# Mutating an antibody Fv against a Clostridium DinB family protein

The target, a DinB family protein (or one domain of it) from an unclassified Clostridium: MNDKSDLNLIQSIKSTLDFQFKICMQILEMHLDKLEDEEYLWKPTSKGLHIVNKNNKWSVDWPETEEYTIGPPNIAWITWHIRFWWSMVLNNSFGAGTLTREDVKGLGSSKDTIENIKYLSDKWIEKINSLSDDDLISSKLTKWPFEDRPFHELVAWLNLELMKNASEIGYCRFLYGVKDKINYI

The starting Fv, heavy and light variable domains: VH: QVQLQESGPGLVKPSETLSLTCTVSGGSISSSRYAWGWIRQPPGKGLEWIGSILVDISTSYNPSLKSRVTISVDTSKNQFSLKMNSMTAADTAVYYCARSLRPSLQGFGDLNRIHWAYWGQGTLVTVSS VL: QSALTQPPSVSGAPGQRVAISCTGSSAIISRDNNVHWYQQLPRTAPKLLIYGNSKRHSGVPDRFSGSQSGTSASLVITGLQPEDEADYFCQSYDRIVRGRVFGTGTKVTVL

In silico complex, binder last:
């Protein structure tokens, strides 16, 4: 990496990913605003991906395949999924790489979830800001959920997952707002 | 329904390169997010995963074989292939190609979720002088 | 050597229950590293029976069931039939070496 044009390109990529992340976070924060536990735990249908209390633990549903008959996730599950992706990438790329899905606990409280999302997003920003240009262009930090890609592509993928989940939360909140009218048909 | 068929030589000399092709019919290799894999079974022994590919996303290999294995895709022929260098007698096995069920997007590319629902009939590869 | 250990063989009479264990470390068997099960009849390709610890693949009779607890998984066949005589393999993912692993295999004999 000795060419000034290559250095400018890498910094432009980093700046674009940072901008994308910030917009995704603004959308997420808008959809988390004034989110109370009743809405957070609300199930759009009886069959779907949820977080449920079992034996004094919040159990998290996991889809083994992608079939539409699984049903929709609720907000509690979608916010867990955001925490799952951030936790797994942080642990695999910058930590011991031993974190499992079971280690990312379901949370029964909207307030606790929002606090954890803020914590994880702050940790993510801290790690991204500490990266060298070589860290971004090499595959040495790309470890989960795939390998053998430049790390900036994993960062881009994580932003896409964040935007997807933020949109899903918004859709659930629109459904909740009219929940008493869903059964008219 | 999707069907898979292995093709390639049944006999390979020691130190040579094995080249196998899996032809996919009844579905497109590139139009759906599936994992495509190679698994082998030495005669009278258990199954060994060689490697797998999520087209345009990731390729992964058995760590014990990674230095001599390449999996590739030819979307225009609806095929994926295995090349394995430096064959020895220990590589004598039935070689299967396979496709997963559609993996969940929730841990996209998470390798612990890949299971092989559709298999080719298998082709015996013997490594002998 | 496989990091997933199964008994070499189990047997039962028709109508009986047999269970096949699959044991590994916590890096290989946990809720996050789901276990899958395959049946292999003589001279045929393996057939997926159970995926994700306990989900039956399409067309698999409900007398086949799977479970996972701790670092062990189990395949149970109730109402054993003569056609269940086959080799059975578990499969999981090793998070430490980042590789997919099949179990050592179990021959089921119907007496």
């Amino acid at each position: 990496m000795n060419d000034k044009s290559d250095l400018n390109l890498i910094q432009s990529i980093k700046s674009t990913l940072d901008f994308q992340f910030k917009i995704c976070m603004q959308i997420l924060e808008m959809h988390l605003d004034k989110l109370e536990d009743e809405e957070y735990l609300w199930k759009p249908t009886s069959k779907g991906l949820h977080i449920v209390n079992k034996n004094n633990k919040w159990s998290v549903d996991w889809p083994e395949t992608e079939e539409y008959t699984i049903g929709p996730p609720n907000i509690a599950w979608i916010t867990w999924h955001i925490r799952f992706w951030w936790s797994m990438v942080l642990n695999n790329s910058f930590g011991a790489g031993t974190l499992t899905r079971e280690d990312v606990k379901g949370l029964g409280s909207s307030k606790d979830t929002i606090e954890n999302i803020k914590y994880l997003s702050d940790k993510w920003i801290e790690k991204i800001n500490s990266l060298s240009d070589d860290d971004l262009i090499s595959s040495k930090l790309t470890k989960w959920p795939f390998e053998d890609r430049p790390f900036h592509e994993l960062v881009a993928w994580l932003n896409l997952e964040l935007m997807k989940n933020a949109s899903e939360i918004g859709y659930c909140r629109f459904l909740y707002g009219v929940k008493d009218k869903i059964n008219y048909i | 329904q999707v069907q898979l068929q292995e093709s390639g030589p049944g006999l390979v000399k020691p130190s040579e390169t094995l080249s196998l092709t899996c032809t996919v019919s009844g579905g497109s290799i590139s139009s759906s997010r599936y994992a495509w894999g190679w698994i082998r079974q030495p005669p009278g022994k258990g199954l060994e995963w060689i490697g797998s590919i999520l087209v345009d996303i990731s390729t992964s290999y058995n760590p014990s074989l990674k230095s001599r294995v390449t999996i590739s895709v030819d979307t225009s022929k609806n095929q994926f292939s295995l090349k394995m260098n430096s064959m020895t007698a220990a590589d004598t096995a039935v070689y299967y190609c396979a496709r997963s069920l559609r993996p969940s997007l929730q841990g996209f590319g998470d390798l612990n979720r890949i299971h092989w629902a559709y298999w080719g009939q298998g082709t015996l590869v013997t490594v002998s002088s | 050597q496989s990091a997933l250990t199964q008994p070499p063989s189990v047997s039962g009479a028709p109508g009986q229950r047999v269970a096949i264990s699959c044991t590994g470390s916590s890096a290989i068997i946990s809720r996050d590293n789901n276990v899958h099960w395959y049946q292999q009849l003589p001279r045929t390709a393996p057939k997926l029976l159970i995926y994700g610890n306990s989900k039956r693949h399409s067309g698999v009779p409900d007398r086949f069931s799977g479970s996972q607890s701790g670092t062990s998984a189990s395949l149970v066949i109730t109402g054993l039939q003569p056609e269940d005589e086959a080799d059975y393999f578990c499969q999981s993912y090793d998070r430490i070496v980042r590789g997919r692993v099949f179990g050592t295999g179990t021959k089921v004999t119907v007496l």

The site mixes helices and loops. Heavy CDR-H3 meets the target's acidic Glu64 and Glu66 and its aromatic Trp62, Trp77 and Trp157. CDR-H2 reaches target Arg149, while the light chain contacts target Arg101, Glu102, Asn92 and Lys143. Numbering is sequential along each chain, not an antibody scheme. All structures and binding outcomes here are computed, not measured.

## 1. Heavy L105K, light D32Y/N34Y

This mutant's interaction is predicted to be far weaker than the starting design's. Originally, heavy Leu105 rests against target Glu66, light Asp32 forms a salt bridge with target Arg101, and light Asn34 has no steady partner. Tyrosine cannot make that bridge, a plausible cost, but the mutant has no reliable pose in which to check.

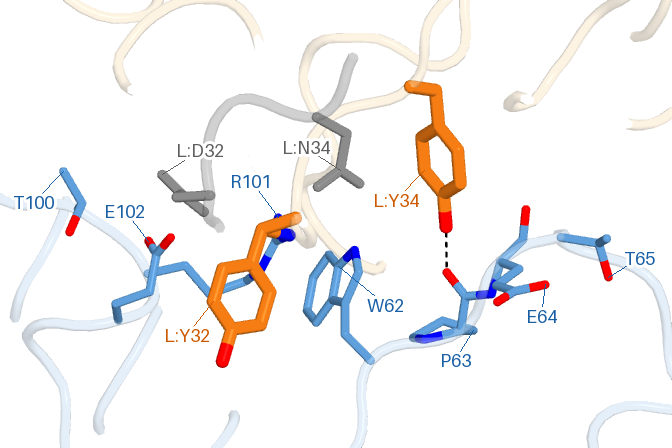
Light D32Y/N34Y near target Trp62, Glu64 and Arg101, with old side chains gray, new ones orange and target residues blue. These views use one predicted model apiece and draw its polar contacts as dashes; the text follows the consensus of the predictions, so the two can differ.

## 2. Heavy D56G/Y61R/G107W

The prediction classifies this mutant as affinity-enhancing. Heavy Arg61 forms a salt bridge with target Asp148, where tyrosine had no steady contact. Heavy Trp107 hydrogen-bonds through its backbone to target His81, whereas glycine only grazed target Trp85. Heavy Gly56 keeps the backbone bond to target Arg149, which needs no side chain. The added charge pair may help, though no mutation is isolated. All three carry forward into the running best.

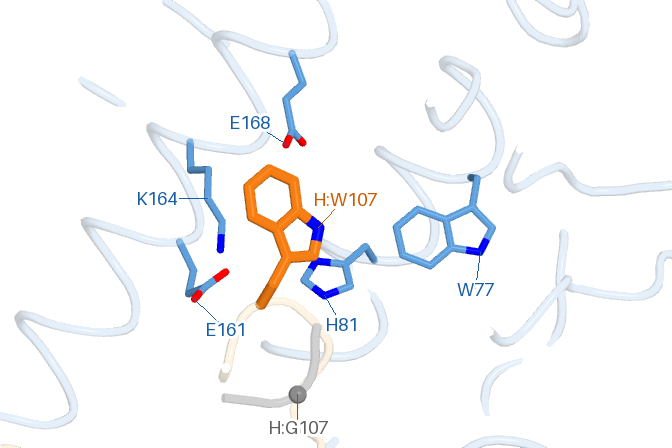
Heavy G107W near target Trp77, His81 and Glu161, with the old binder laid onto the new pose.

## 3. Heavy R102G/L105N

Applied to the running best, this pair is predicted to be detrimental to binding. Glycine removes heavy Arg102's salt bridge with target Glu67. Heavy Asn105 only brushes target Glu66, where leucine offered packing and a backbone hydrogen bond. A looser hold on this acidic loop probably explains the drop.

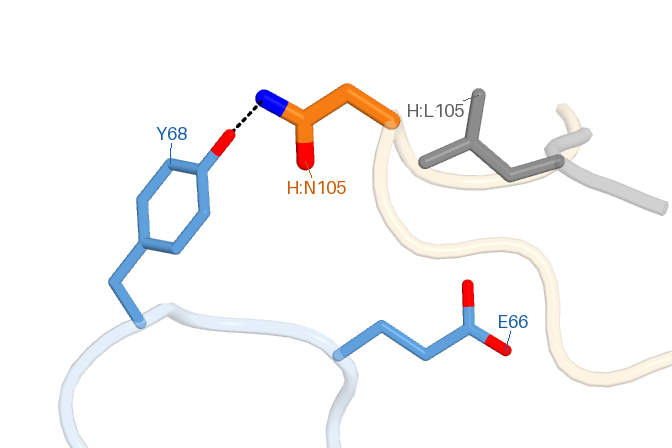
Heavy L105N beside target Glu66 and Tyr68, with the old binder laid onto the new pose.

## 4. Heavy S60Y/L105N/R113N

The modelled interaction keeps roughly the strength of the running best. Heavy Tyr60 touches target Glu147, as serine did, and adds a hydrogen bond to the backbone of target Pro145. Heavy Asn105 lies against target Glu66 without leucine's backbone bond, and heavy Asn113 loses arginine's bond to the target Pro63 backbone. Gains and losses may cancel, and none of these mutations is kept.

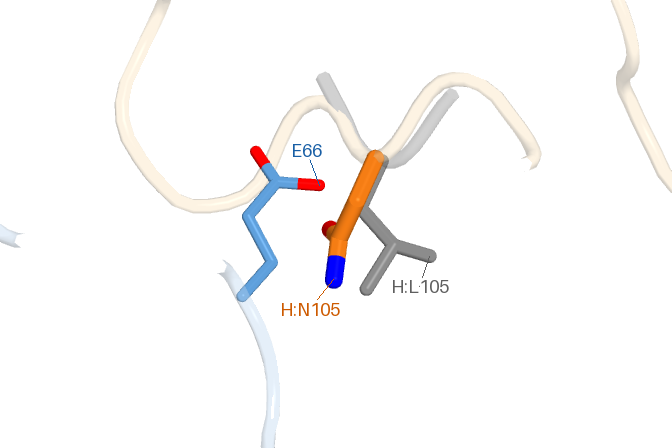
Heavy L105N next to target Glu66.

## 5. Heavy I57Y/S58L, light R98T

This mutant is computed to be strongly affinity-reducing. In the running best, heavy Ile57 and Ser58 sit against target Trp157 and Phe146 respectively, while light Arg98 hydrogen-bonds to target Asn92 and the Lys143 backbone. Threonine is probably too short for those bonds, and the bulkier heavy residues may crowd CDR-H2. With no trustworthy pose, both ideas remain guesses.

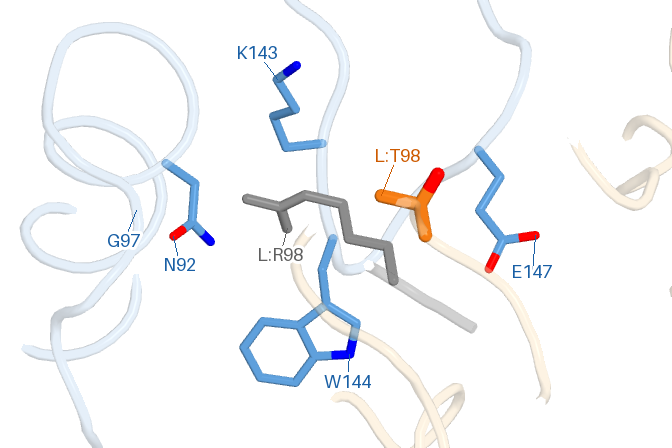
Light R98T near target Asn92, Lys143 and Trp144.

## 6. Heavy T59I/R113F

These mutations are expected to hurt binding. Heavy Phe113 lies along target Pro63 through Glu66 but cannot donate arginine's hydrogen bond to the Pro63 backbone. Heavy Ile59, like threonine, only skims target Glu147. Elsewhere, heavy Lys66 loses its salt bridge with target Asp148. Both that bridge and the hydrogen bond also vanish in the neutral mutant 4, so they are an incomplete explanation.

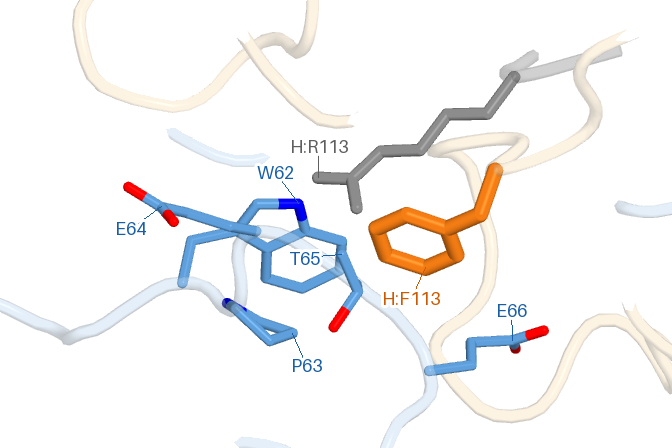
Heavy R113F alongside target Trp62 through Glu66.

## 7. Heavy I57Q/Q106I, light R95N

The predicted interaction loses a great deal of strength against the running best. Heavy Ile57 and Gln106 both lean on target Trp157 beforehand, while light Arg95 only grazes target Thr98 through Thr100. Changing both neighbors of that tryptophan could disturb its packing, but the mutant's placement is too uncertain to tell.

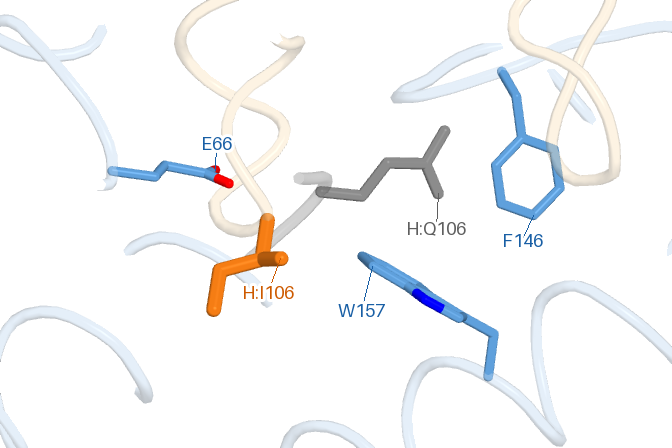
Heavy Q106I near target Glu66, Phe146 and Trp157.

## 8. Heavy Q106K/G109A/D110L

The computed classification is affinity-reducing. Heavy position 106 leaves target Trp157, with the lysine instead touching target Glu66 and bonding to its backbone. Heavy Ala109 loses glycine's faint contacts with target Trp85, Trp144 and Pro145. Heavy Leu110, like aspartate, finds no steady partner. CDR-H3 seems to trade away aromatic contacts for little return.

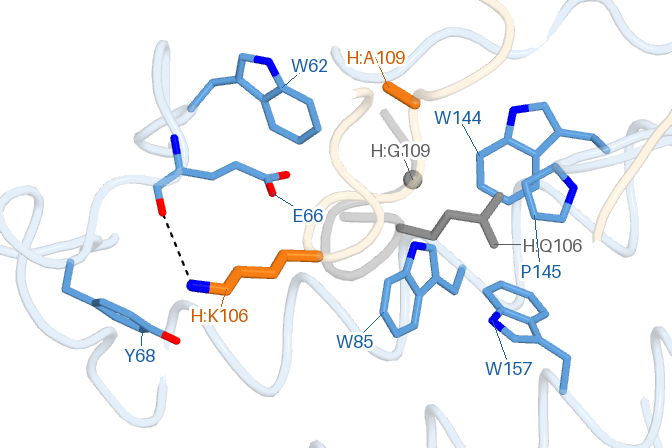
Heavy Q106K/G109A among target Glu66, Trp85, Trp144 and Trp157.

## 9. Heavy I57M, light R95K

For this binder, the pair is predicted to be detrimental. Heavy Met57 preserves isoleucine's backbone bond to target Arg149 and its packing against target Trp157. Light Lys95, like arginine, is only marginally in contact. The mutated residues' contacts explain little, although elsewhere light Arg31 loses its salt bridge with target Glu102.

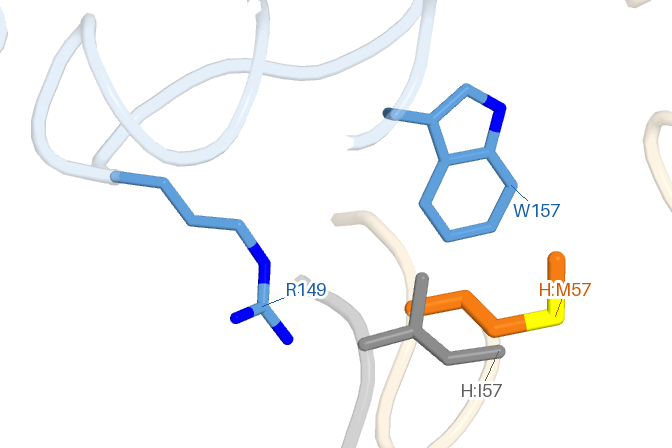
Heavy I57M beside target Arg149 and Trp157.

## 10. Heavy T59Y/L105R, light R95W

The interaction is modelled as much weaker than that of the running best, and no dependable pose emerges. Heavy Thr59 and light Arg95 have only glancing contacts beforehand, and large rings may not fit there. Heavy Leu105 sits against target Glu66, which makes a positive charge tempting. Yet both arginine here and lysine in mutant 1 belong to heavily penalized combinations.

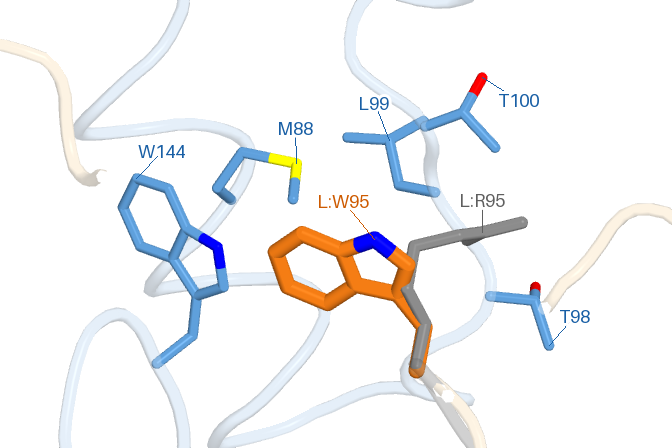
Light R95W near target Thr98, Leu99 and Thr100, with the mutant laid onto the earlier design's pose.

## 11. Heavy D110N/N112R

This mutant is predicted to be strongly affinity-enhancing. Neither original residue has a steady target contact. Now heavy Asn110 nestles against target Trp62, hydrogen-bonding to it and to the target Pro63 backbone, while heavy Arg112 lies against target Trp144.

Asparagine sheds a negative charge near an acidic loop and, unlike aspartate or the leucine of mutant 8, has a side chain that donates hydrogen bonds. Arginine's flat, charged end generally suits aromatic rings. Either or both could drive the gain, and both join the running best.

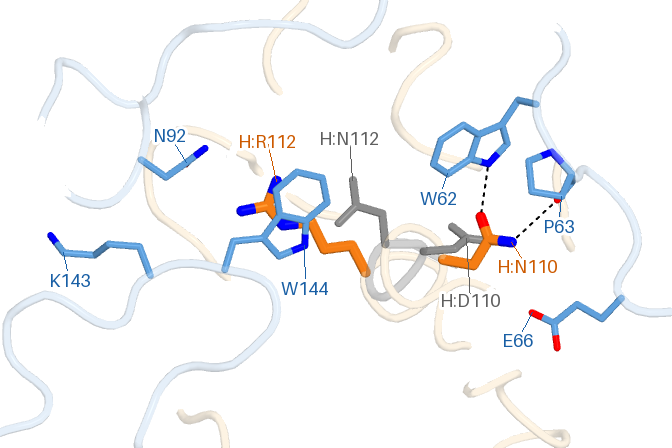
Heavy D110N/N112R near target Trp62, Pro63 and Trp144.

## 12. Heavy S104I/G109F, light K55L

Applied to the new running best, this set is expected to weaken binding. Heavy Phe109 reaches target Pro145 and Phe146, going beyond glycine's faint contacts. However, heavy Ile104 loses serine's packing and backbone bond with target Glu66, and light Leu55 loses lysine's bond to the target Glu64 backbone. Heavy Asn110 also lets go of target Trp62 and Pro63. The added packing apparently cannot replace this polar network.

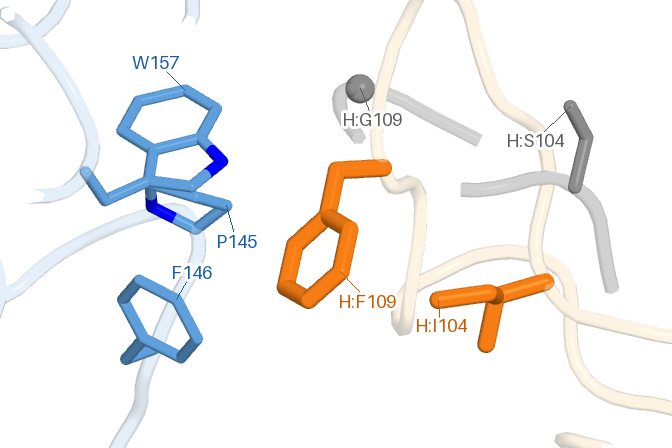
Heavy G109F/S104I with target Pro145, Phe146 and Trp157, the old binder laid onto the new pose.

## 13. Heavy I57V/P103T, light R31F

The computed interaction stays about as strong as that of the running best. Heavy Val57 retains isoleucine's contacts with target Phe146 and Arg149, and heavy Thr103 grazes target Glu66 as proline did. Light Phe31 keeps the backbone bond to target Arg101. It gives up the salt bridge with target Glu102 but also removes a positive charge beside Arg101, so the effects may offset. The running best is unchanged.

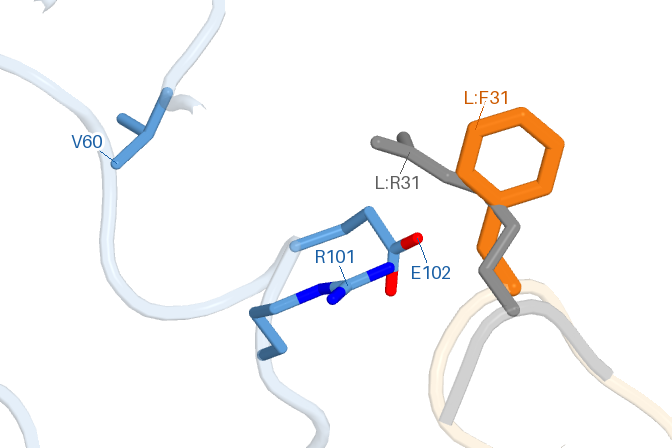
Light R31F near target Val60, Arg101 and Glu102.

## 14. Heavy P103V, light S30G/R31K

The predicted classification is affinity-enhancing. Light Lys31 keeps both the backbone bond to target Arg101 and the salt bridge with target Glu102, adds packing against Glu102, and avoids arginine's close like-charge approach to Arg101. Heavy Val103 still just skims target Glu66, and light Gly30, like serine, has no steady contact. Better charge placement is a plausible reason, though the other mutations may alter loop shape. All three are kept.

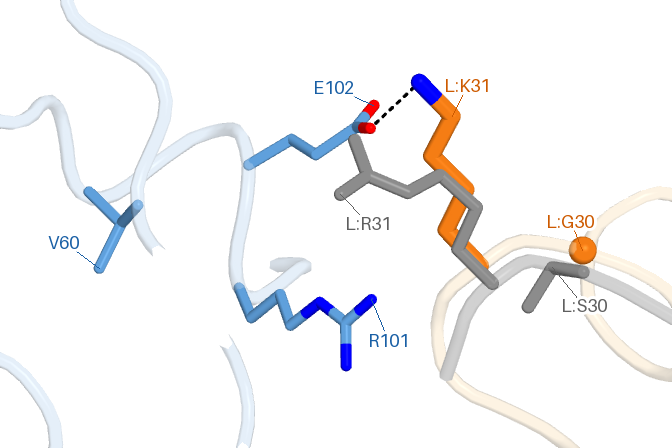
Light R31K/S30G near target Val60, Arg101 and Glu102.

## What this target wants from a binder

The best design combines heavy D56G/Y61R/P103V/G107W/D110N/N112R with light S30G/R31K. It has a confidently modelled interface and is predicted to bind far better than the start.

Its sequence: VH: QVQLQESGPGLVKPSETLSLTCTVSGGSISSSRYAWGWIRQPPGKGLEWIGSILVGISTSRNPSLKSRVTISVDTSKNQFSLKMNSMTAADTAVYYCARSLRVSLQWFGNLRRIHWAYWGQGTLVTVSS VL: QSALTQPPSVSGAPGQRVAISCTGSSAIIGKDNNVHWYQQLPRTAPKLLIYGNSKRHSGVPDRFSGSQSGTSASLVITGLQPEDEADYFCQSYDRIVRGRVFGTGTKVTVL

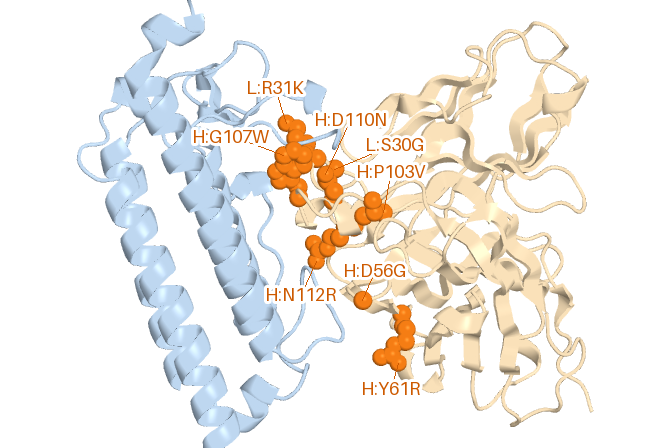
The whole final complex, target pale blue and binder pale orange, with side chains that differ from the start as orange spheres.

The predictions favor an aromatic center in CDR-H3. Heavy Trp107 fits against target Leu49, Pro63 and Trp77, and heavy Phe108 against target Trp85, Pro145, Phe146 and Trp157. Beside them, they favor a neutral amide at heavy 110 for target Trp62, Pro63 and Glu66, and arginine at heavy 112 for target Trp144.

Around that center, the favored design pairs opposite charges: heavy Arg61 with target Asp148, heavy Arg113 with target Glu64, light Lys31 with target Glu102, and light Asp32 with target Arg101. Light Arg98 supplies a long hydrogen-bond donor for target Asn92. Heavy Gly56 and Ile57 hold target Arg149 through their backbones, with a compact branched side chain, isoleucine or valine, tolerated at 57.

The predictions disfavor combinations that enlarge heavy Gly109, put a positive charge at heavy 105, replace heavy Gln106 or light Arg95, or strip polar contacts from the target's acidic loop. Because every mutant changes several residues, these are leads about individual positions and still need separate testing.